# Substitutions in a minibinder against an AcrR-family regulator

The target is a DNA-binding transcriptional regulator of the AcrR family from Pseudonocardiaceae.

Target sequence: MGYHLRDVVGRAIEVLDEYGLESLTMRRLAAELGLQPSALYHHVPNKQTLLAAIADEILRRGRRERRAADWDRRAVEVCANLRDAMLAYRDGADVVITAYTFGLGASEPAGELREALREGGLSGNVAEVGTRALLHLTFGYTAEEQAALQAAGAGAIDWEPAGGGDFEAGIELLLDGLRSKVHR

Starting binder sequence: MKKNLTREEAIEILNEEFKEDGVDVDLIFSGPPEDGKSALKKVVESQGGLSPEAQEAYEFLMEEN

This is the structural model for those sequences.
């Protein structure tokens, strides 16, 4: 049976969203697809490659057209889109952060942030540090948020969302710092 | 004295080599042997190299009839 990589990744996201990351194994995925395991390994030779492909697909599904004209509003937009994409699927933050951290994929938001900062006149080390700061805040906030949402949904903790205001405020604090560097 | 690997030993060596990569060599060889060899080759090509012990285990499995 001929499967394309997109079919493999699409099914993997369904397994991720329904059962969580710990249940997403090569054995389970092969069974879910009706594939011989060797055929699956031809598409994705290891779980790291699978996770990278899942992370990229999560980000692709969350992609939105740019609406912000200004570089700093674009940075907010990229961070908000990234947060939303990671929250869309169970354990999605863990998958995206892992893929990015190990250099396996999920690099599009970092590229978009870097481009926005350079449009704003930031360059060199300031643009790179600013990109990492915005990305790390988004990763950390979203990972914590997702963990709390999933725990609350399971009845393990009493937790109510703060509405996302702290996320936006944190991004704005970072942008205040970056804006100050544009005039220097 | 010659050292001989068994199939089970070669699989165990490779499973240990790939433990952090989520590769299950038993699973790779659960179907036809030639399909397993083809898949294992793909897996090994995705690596940055094998330890000497893992290289011997790989060659053993690739030469097995």
């Amino acid at each position: 049976m001929g499967y394309h990589l997109r079919d493999v990744v699409g099914r993997a996201i369904e397994v991720l969203d329904e059962y969580g990351l710990e249940s997403l194994t090569m054995r389970r995925l092969a069974a879910e697809l009706g594939l011989q395991p060797s055929a699956l390994y031809h598409h994705v030779p290891n779980k790291q490659t699978l996770l990278a492909a899942i992370a990229d697909e999560i980000l692709r599904r969350g992609r939105r057209e740019r609406r912000a004209a200004d570089w700093d509003r674009r940075a907010v937009e990229v961070c908000a889109n990234l947060r939303d994409a990671m929250l869309a699927y169970r354990d999605g933050a863990d998958v995206v952060i892992t893929a990015y951290t190990f250099g396996l994929g999920a690099s599009e938001p970092a590229g978009e942030l870097r481009e926005a900062l350079r449009e704003g006149g930031l360059s060199g080390n300031v643009a790179e540090v600013g990109t990492r700061a915005l990305l790390h805040l988004t990763f950390g906030y979203t990972a914590e948020e997702q963990a709390a949402l999933q725990a609350a949904g399971a009845g393990a903790i009493d937790w109510e969302p703060a509405g996302g205001g702290d996320f936006e405020a944190g991004i704005e604090l970072l942008l205040d710092g970056l804006r100050s560097k544009v005039h220097r | 004295m010659k050292k001989n690997l068994t199939r089970e030993e070669a699989i165990e060596i490779l499973n240990e080599e790939f433990k952090e990569d989520g590769v299950d060599v038993d699973l790779i060889f659960s179907g036809p042997p030639e399909d397993g060899k083809s898949a294992l080759k793909k897996v090994v090509e995705s690596q940055g190299g094998l330890s000497p012990e893992a290289q011997e285990a790989y060659e053993f499995l690739m030469e097995e009839n």

All structures are computer models, and every effect on binding is predicted from them rather than measured.

## Round 1: L27Y/V43P/E64L

L27Y/V43P/E64L outperforms the starting design in silico by a wide margin and becomes the incumbent. In binder helix 2, Y27 keeps the leucine's contacts with target R27, P37 and Y41 and exchanges M26 for A30. In helix 3, P43 rests against target Y41 and P45, as valine did, while position 64 stays off the interface. Elsewhere, binder D21 gains contact with target N46, and new main-chain hydrogen bonds link D21 to target Q48 and G22 to target K47. This round alone cannot apportion the credit.

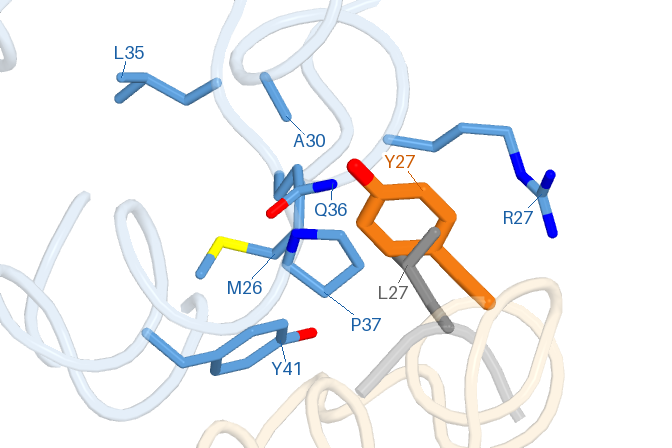
L27Y near target M26, R27, A30, P37 and Y41, with the old side chain gray, the new one orange and target residues blue. The close-ups each come from a single predicted structure, whose polar contacts are dashed; the text goes by what most predictions agree on, which may be fewer bonds.

## Round 2: Y27I

With Y27I, the modelled interface deteriorates sharply. The variant has no reliable placement on the target, so Y27 stays. A shorter, β-branched side chain probably cannot cover the surface that the tyrosine ring spans across target R27, A30, P37 and Y41.

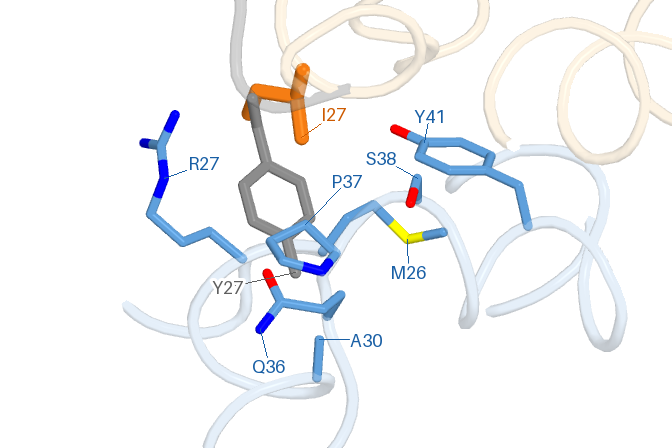
Y27I with target R27, A30, P37 and Y41.

## Round 3: S38E

S38E improves the modelled interface and is carried forward. The binder's serine, in helix 3, only grazes target S38, whereas glutamate lies against it. No salt bridge appears, so the benefit may come from a longer side chain that makes contact while keeping a water-compatible tip.

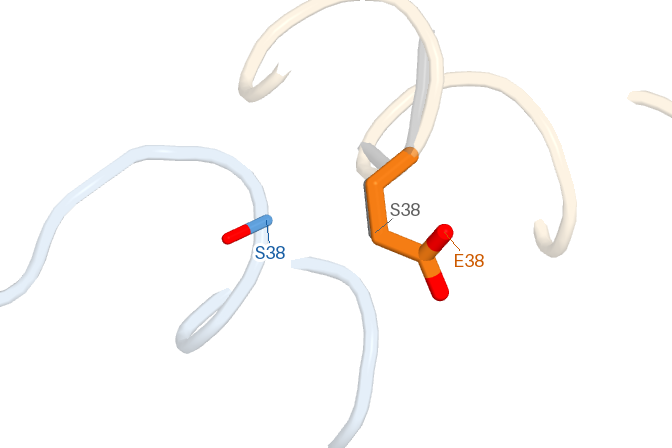
Binder S38E beside target S38.

## Round 4: E38P

E38P underperforms the incumbent heavily in silico and is discarded. No dependable bound arrangement emerges. Proline lacks both the reach that brings glutamate to target S38 and an amide hydrogen, and it may distort helix 3 at this position.

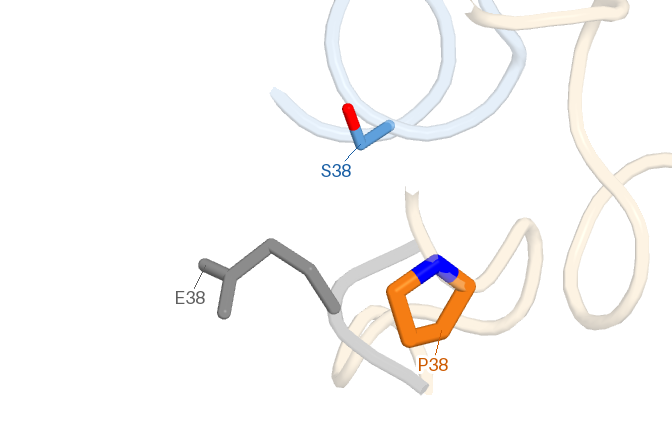
E38P overlaid on the incumbent's pose, beside target S38.

## Round 5: V23H

The modelled interface worsens greatly with V23H, and valine is retained. V23, in the loop after binder helix 1, nestles against target Y41 and N46. Histidine keeps the N46 contact and hydrogen-bonds to Y41, and binder Y27 picks up target M26. However, binder D21 loses its contact with target N46 and its main-chain bonds to K47 and Q48. The larger ring apparently displaces the neighboring backbone, at a cost the new bond does not repay.

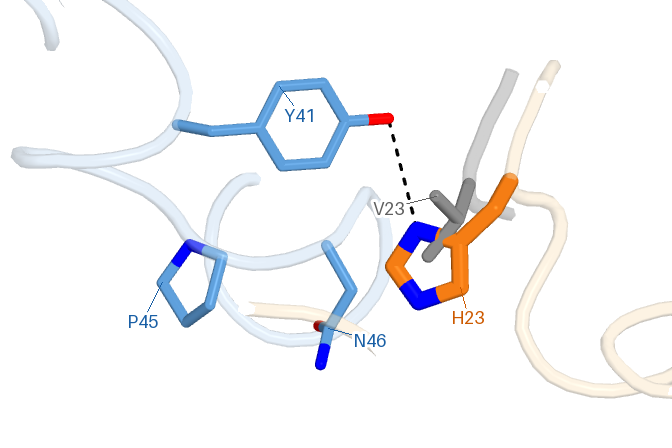
V23H with target Y41, P45 and N46.

## Round 6: D35T/A39H/P43L

D35T/A39H/P43L falls far behind the incumbent in silico and is dropped. The variant cannot be positioned with confidence. In the incumbent's helix 3, D35 touches target Q36 and hydrogen-bonds to the side chain and backbone of S38. Binder A39 fits against target P37, S38 and Y41, and P43 against Y41 and P45. Lost hydrogen bonds or crowding by the larger residues could be responsible, but these effects cannot be separated.

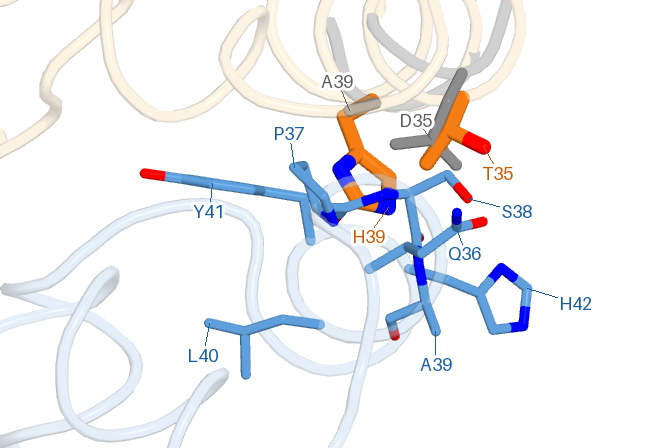
A39H and D35T overlaid on the incumbent's pose, with target Q36, P37, S38 and Y41.

## Round 7: G22D/D26K/Y27E

G22D/D26K/Y27E causes a steep deterioration of the modelled interface and is not kept. The binding geometry becomes uncertain. Aspartate may restrict the loop conformation that lets binder G22 bond to the main chain of target K47. In helix 2, D26K puts a positive charge near target R27, which D26 only brushes, and Y27E removes the aromatic ring. Any of these could contribute.

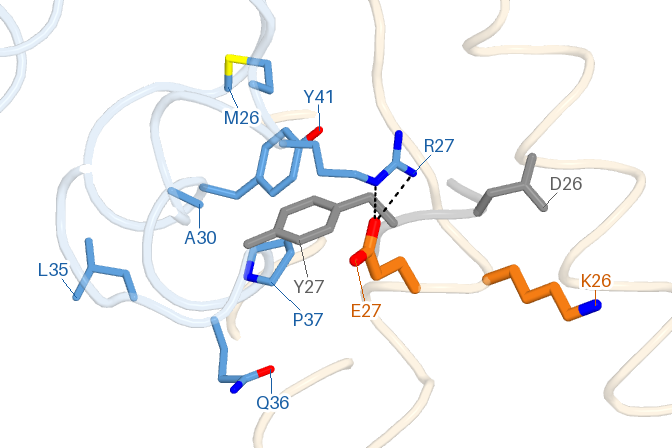
Y27E and D26K with target R27, A30, P37 and Y41.

## Round 8: E38K

E38K performs on a par with the incumbent in silico, and E38 remains. Lysine makes only glancing contact with target S38, yet the charge reversal has little effect. This suggests that a long, hydrophilic side chain matters more here than either a negative charge or close contact.

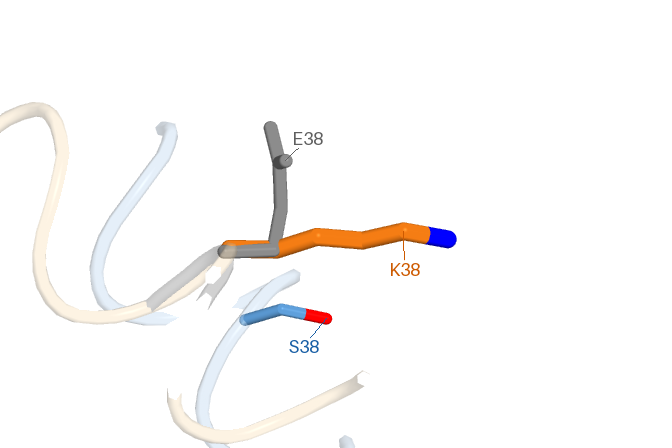
E38K beside target S38.

## Round 9: D21Q

D21Q outperforms the incumbent in silico and is adopted. At the end of binder helix 1, glutamine preserves the aspartate's contact with target N46 and its main-chain bonds to K47 and Q48. Binder K42 loses contact with target P45. These contacts do not explain the gain, although glutamine's greater helix propensity might help position the backbone.

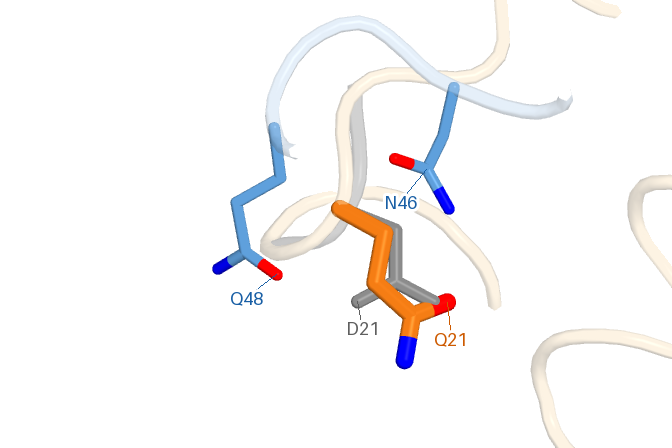
D21Q with target N46 and Q48.

## Round 10: E38L

Under E38L, the modelled interface deteriorates markedly, so glutamate stays. Leucine still lies against target S38, but binder D35 loses its contact and hydrogen bonds with that serine. A branched, nonpolar group seems to disturb this polar site in a way that the more flexible glutamate and lysine do not.

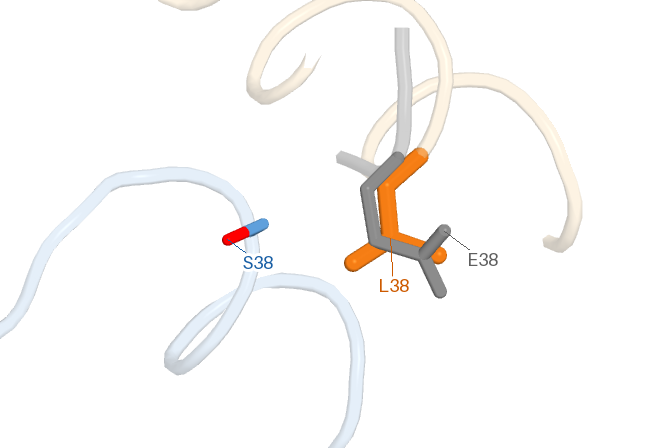
E38L beside target S38.

## Round 11: Y27L

Y27L, a reversion to the starting residue, underperforms by a large margin in silico and is rejected. Leucine touches target M26, R27 and P37 but gives up A30 and Y41, and binder D35 disengages from target S38. New hydrogen bonds from binder K42 to the target H42 backbone and from binder S46 to target N46 do not compensate. This single substitution shows that tyrosine matters in the incumbent, probably because its broad ring seats the binder across the patch.

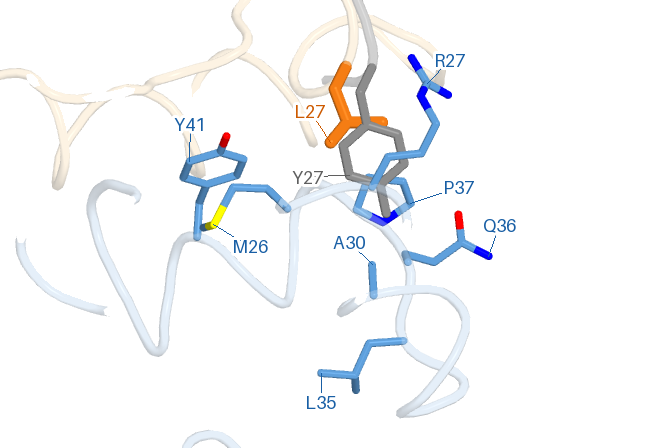
Y27L with target M26, R27, A30, P37 and Y41.

## Round 12: Q21T/Y27E/K42V

Q21T/Y27E/K42V leaves the modelled interface much poorer, and the incumbent stands. Binder T21 keeps the main-chain bonds and adds contact with target Q48, while V42 extends from target H42 to Y41 and P45. Binder E27 forms a salt bridge with target R27 but abandons A30, P37 and Y41. Meanwhile, binder D24 loses its own bridge to that arginine, and D35 its hydrogen bonds to target S38. Removal of the ring is a plausible cause, though it is not isolated here.

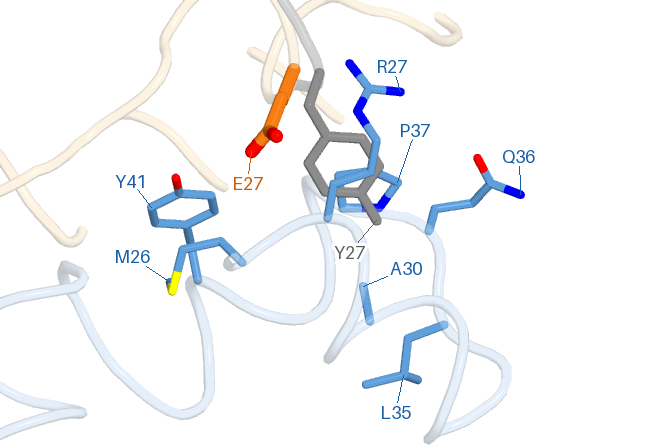
Y27E with target R27, A30, P37 and Y41.

## Round 13: K42H

K42H leaves the modelled interface essentially as good as before and is not adopted. In binder helix 3, lysine contacts target H42, whereas histidine also reaches Y41 and P45. The added contacts bring no evident benefit, suggesting that this position contributes little through packing.

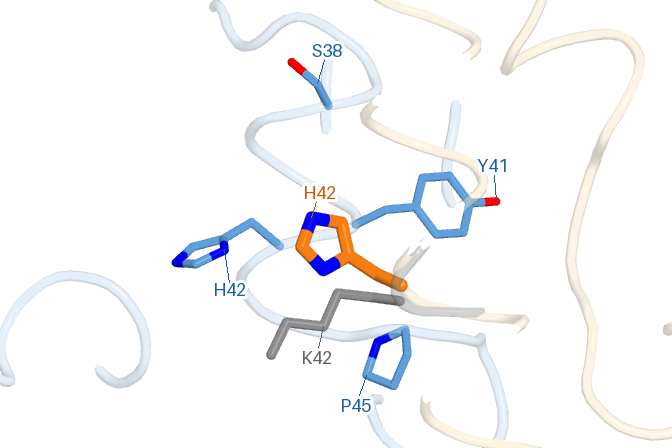
Binder K42H with target Y41, H42 and P45.

## Round 14: P43I

P43I substantially underperforms the incumbent in silico, and proline is kept. The model no longer settles on a trustworthy complex. Isoleucine is bulkier than either proline or the starting valine and may not fit against target Y41 and P45. It also removes proline's constraint on the backbone.

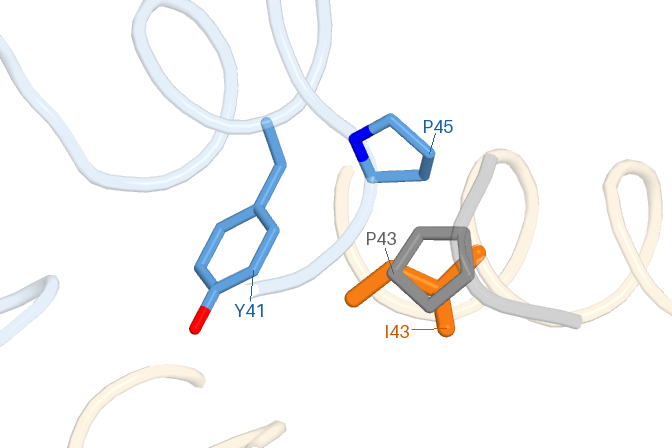
P43I with target Y41 and P45.

## Round 15: P43G

The modelled interface deteriorates severely with P43G, which is set aside. Glycine loses target Y41 and scarcely reaches P45. Binder D35 also loses its hydrogen bonds to target S38, and A39 its contact with P37. Binder I28 now meets target P37 and S46 hydrogen-bonds to target N46, consistent with a shifted binder. Together with round 14, this suggests that position 43 needs a compact, rigid side chain to fill the space.

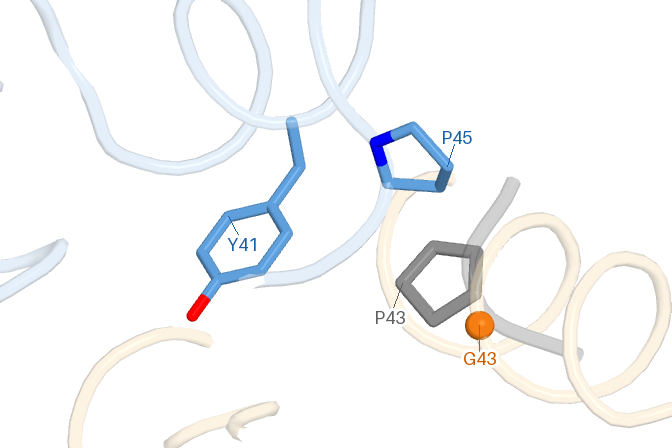
P43G with target Y41 and P45.

## Round 16: E20Q/A39G/S46T

E20Q/A39G/S46T fares far worse than the incumbent in silico and is not carried forward. Its position on the target is unresolved. In the incumbent, binder E20 only skims target Q48, and S46 lies against target P45, where threonine would add bulk. A39G removes the methyl group facing target P37, S38 and Y41 and may loosen helix 3. The individual effects are unknown.

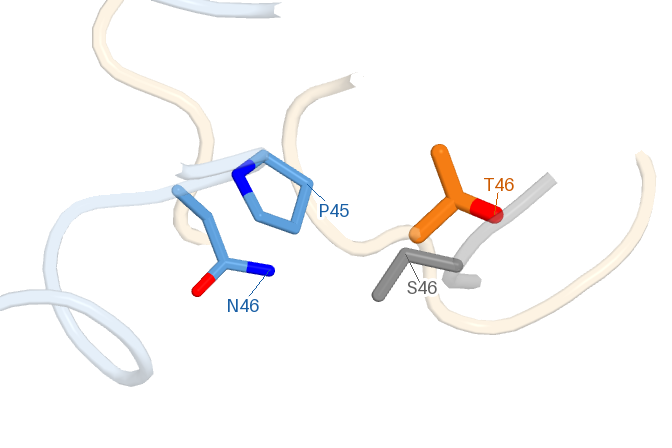
S46T overlaid on the incumbent's pose, with target P45 and N46.

## Round 17: I28F

I28F brings a large decline in the modelled interface, so isoleucine stays. No convincing binding mode is found. I28, in binder helix 2, abuts target Y41, which binder V23, Y27, A39 and P43 also surround. A phenyl ring probably overfills this space.

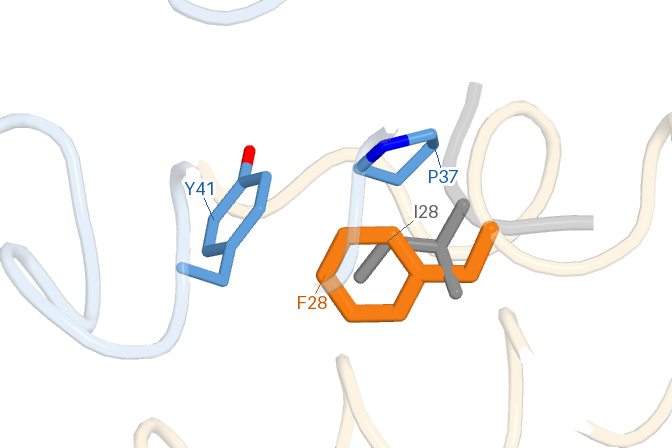
I28F with target P37 and Y41.

## Round 18: Y27W/S30N/D35S

Y27W/S30N/D35S strongly underperforms in silico, leaving the incumbent unchanged. The variant has no well-defined orientation on the target. Tryptophan may be too large for the tyrosine's site, and serine may be too short to reproduce the bonds from binder D35 to target S38. Binder S30, in a loop, makes only marginal contact with target R27. The loss cannot be assigned to one substitution.

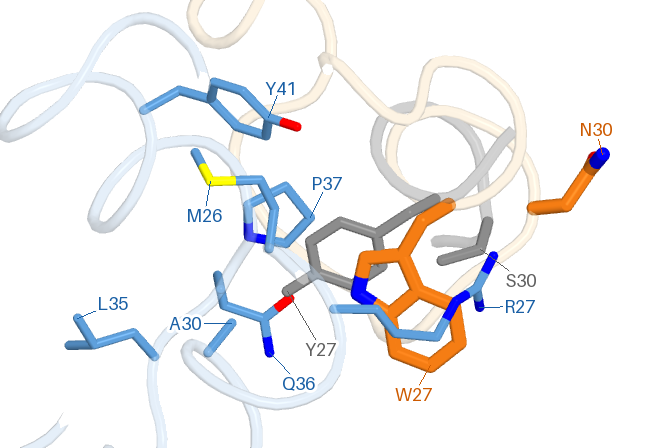
Y27W and S30N overlaid on the incumbent's pose, with target R27, A30, P37 and Y41.

## Final design

The best design is the incumbent from round 9, carrying D21Q/L27Y/S38E/V43P/E64L. It far outperforms the starting design in silico, and its interface is predicted with confidence.

Final binder sequence: MKKNLTREEAIEILNEEFKEQGVDVDYIFSGPPEDGKEALKKPVESQGGLSPEAQEAYEFLMELN

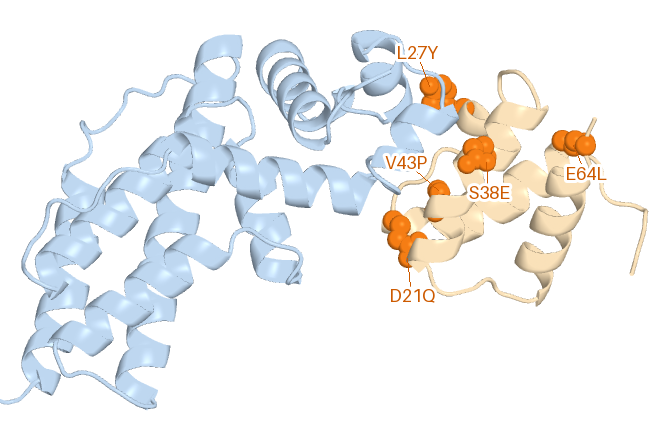
The final complex, with the target pale blue, the binder pale orange and side chains that differ from the start as orange spheres.

## What the predictions favor

The predictions favor a close-fitting, largely nonpolar surface around target Y41. Binder position 27 does best with tyrosine, which spans target R27, A30, P37 and Y41. Positions 23, 28 and 43 favor valine, isoleucine and proline over the larger residues tried, and glycine appears too small at 43. Binder A39 completes this surface, although it is never varied alone.

Polar contacts flank this center. The backbone of binder Q21 and G22 bonds to target K47 and Q48, with glutamine preferred to aspartate at 21. Binder D24 forms a salt bridge with target R27 and a backbone hydrogen bond to Y41. Binder D35 hydrogen-bonds to target S38, an interaction lost in several underperforming variants. Nearby, binder position 38 favors a long, hydrophilic residue of either charge, while 42 accepts lysine or histidine.

The models argue against extra bulk around target Y41, aliphatic replacements for binder Y27, and leucine or proline at binder position 38. They also disfavor gaining a hydrogen bond or salt bridge at the expense of the existing packing and main-chain bonds.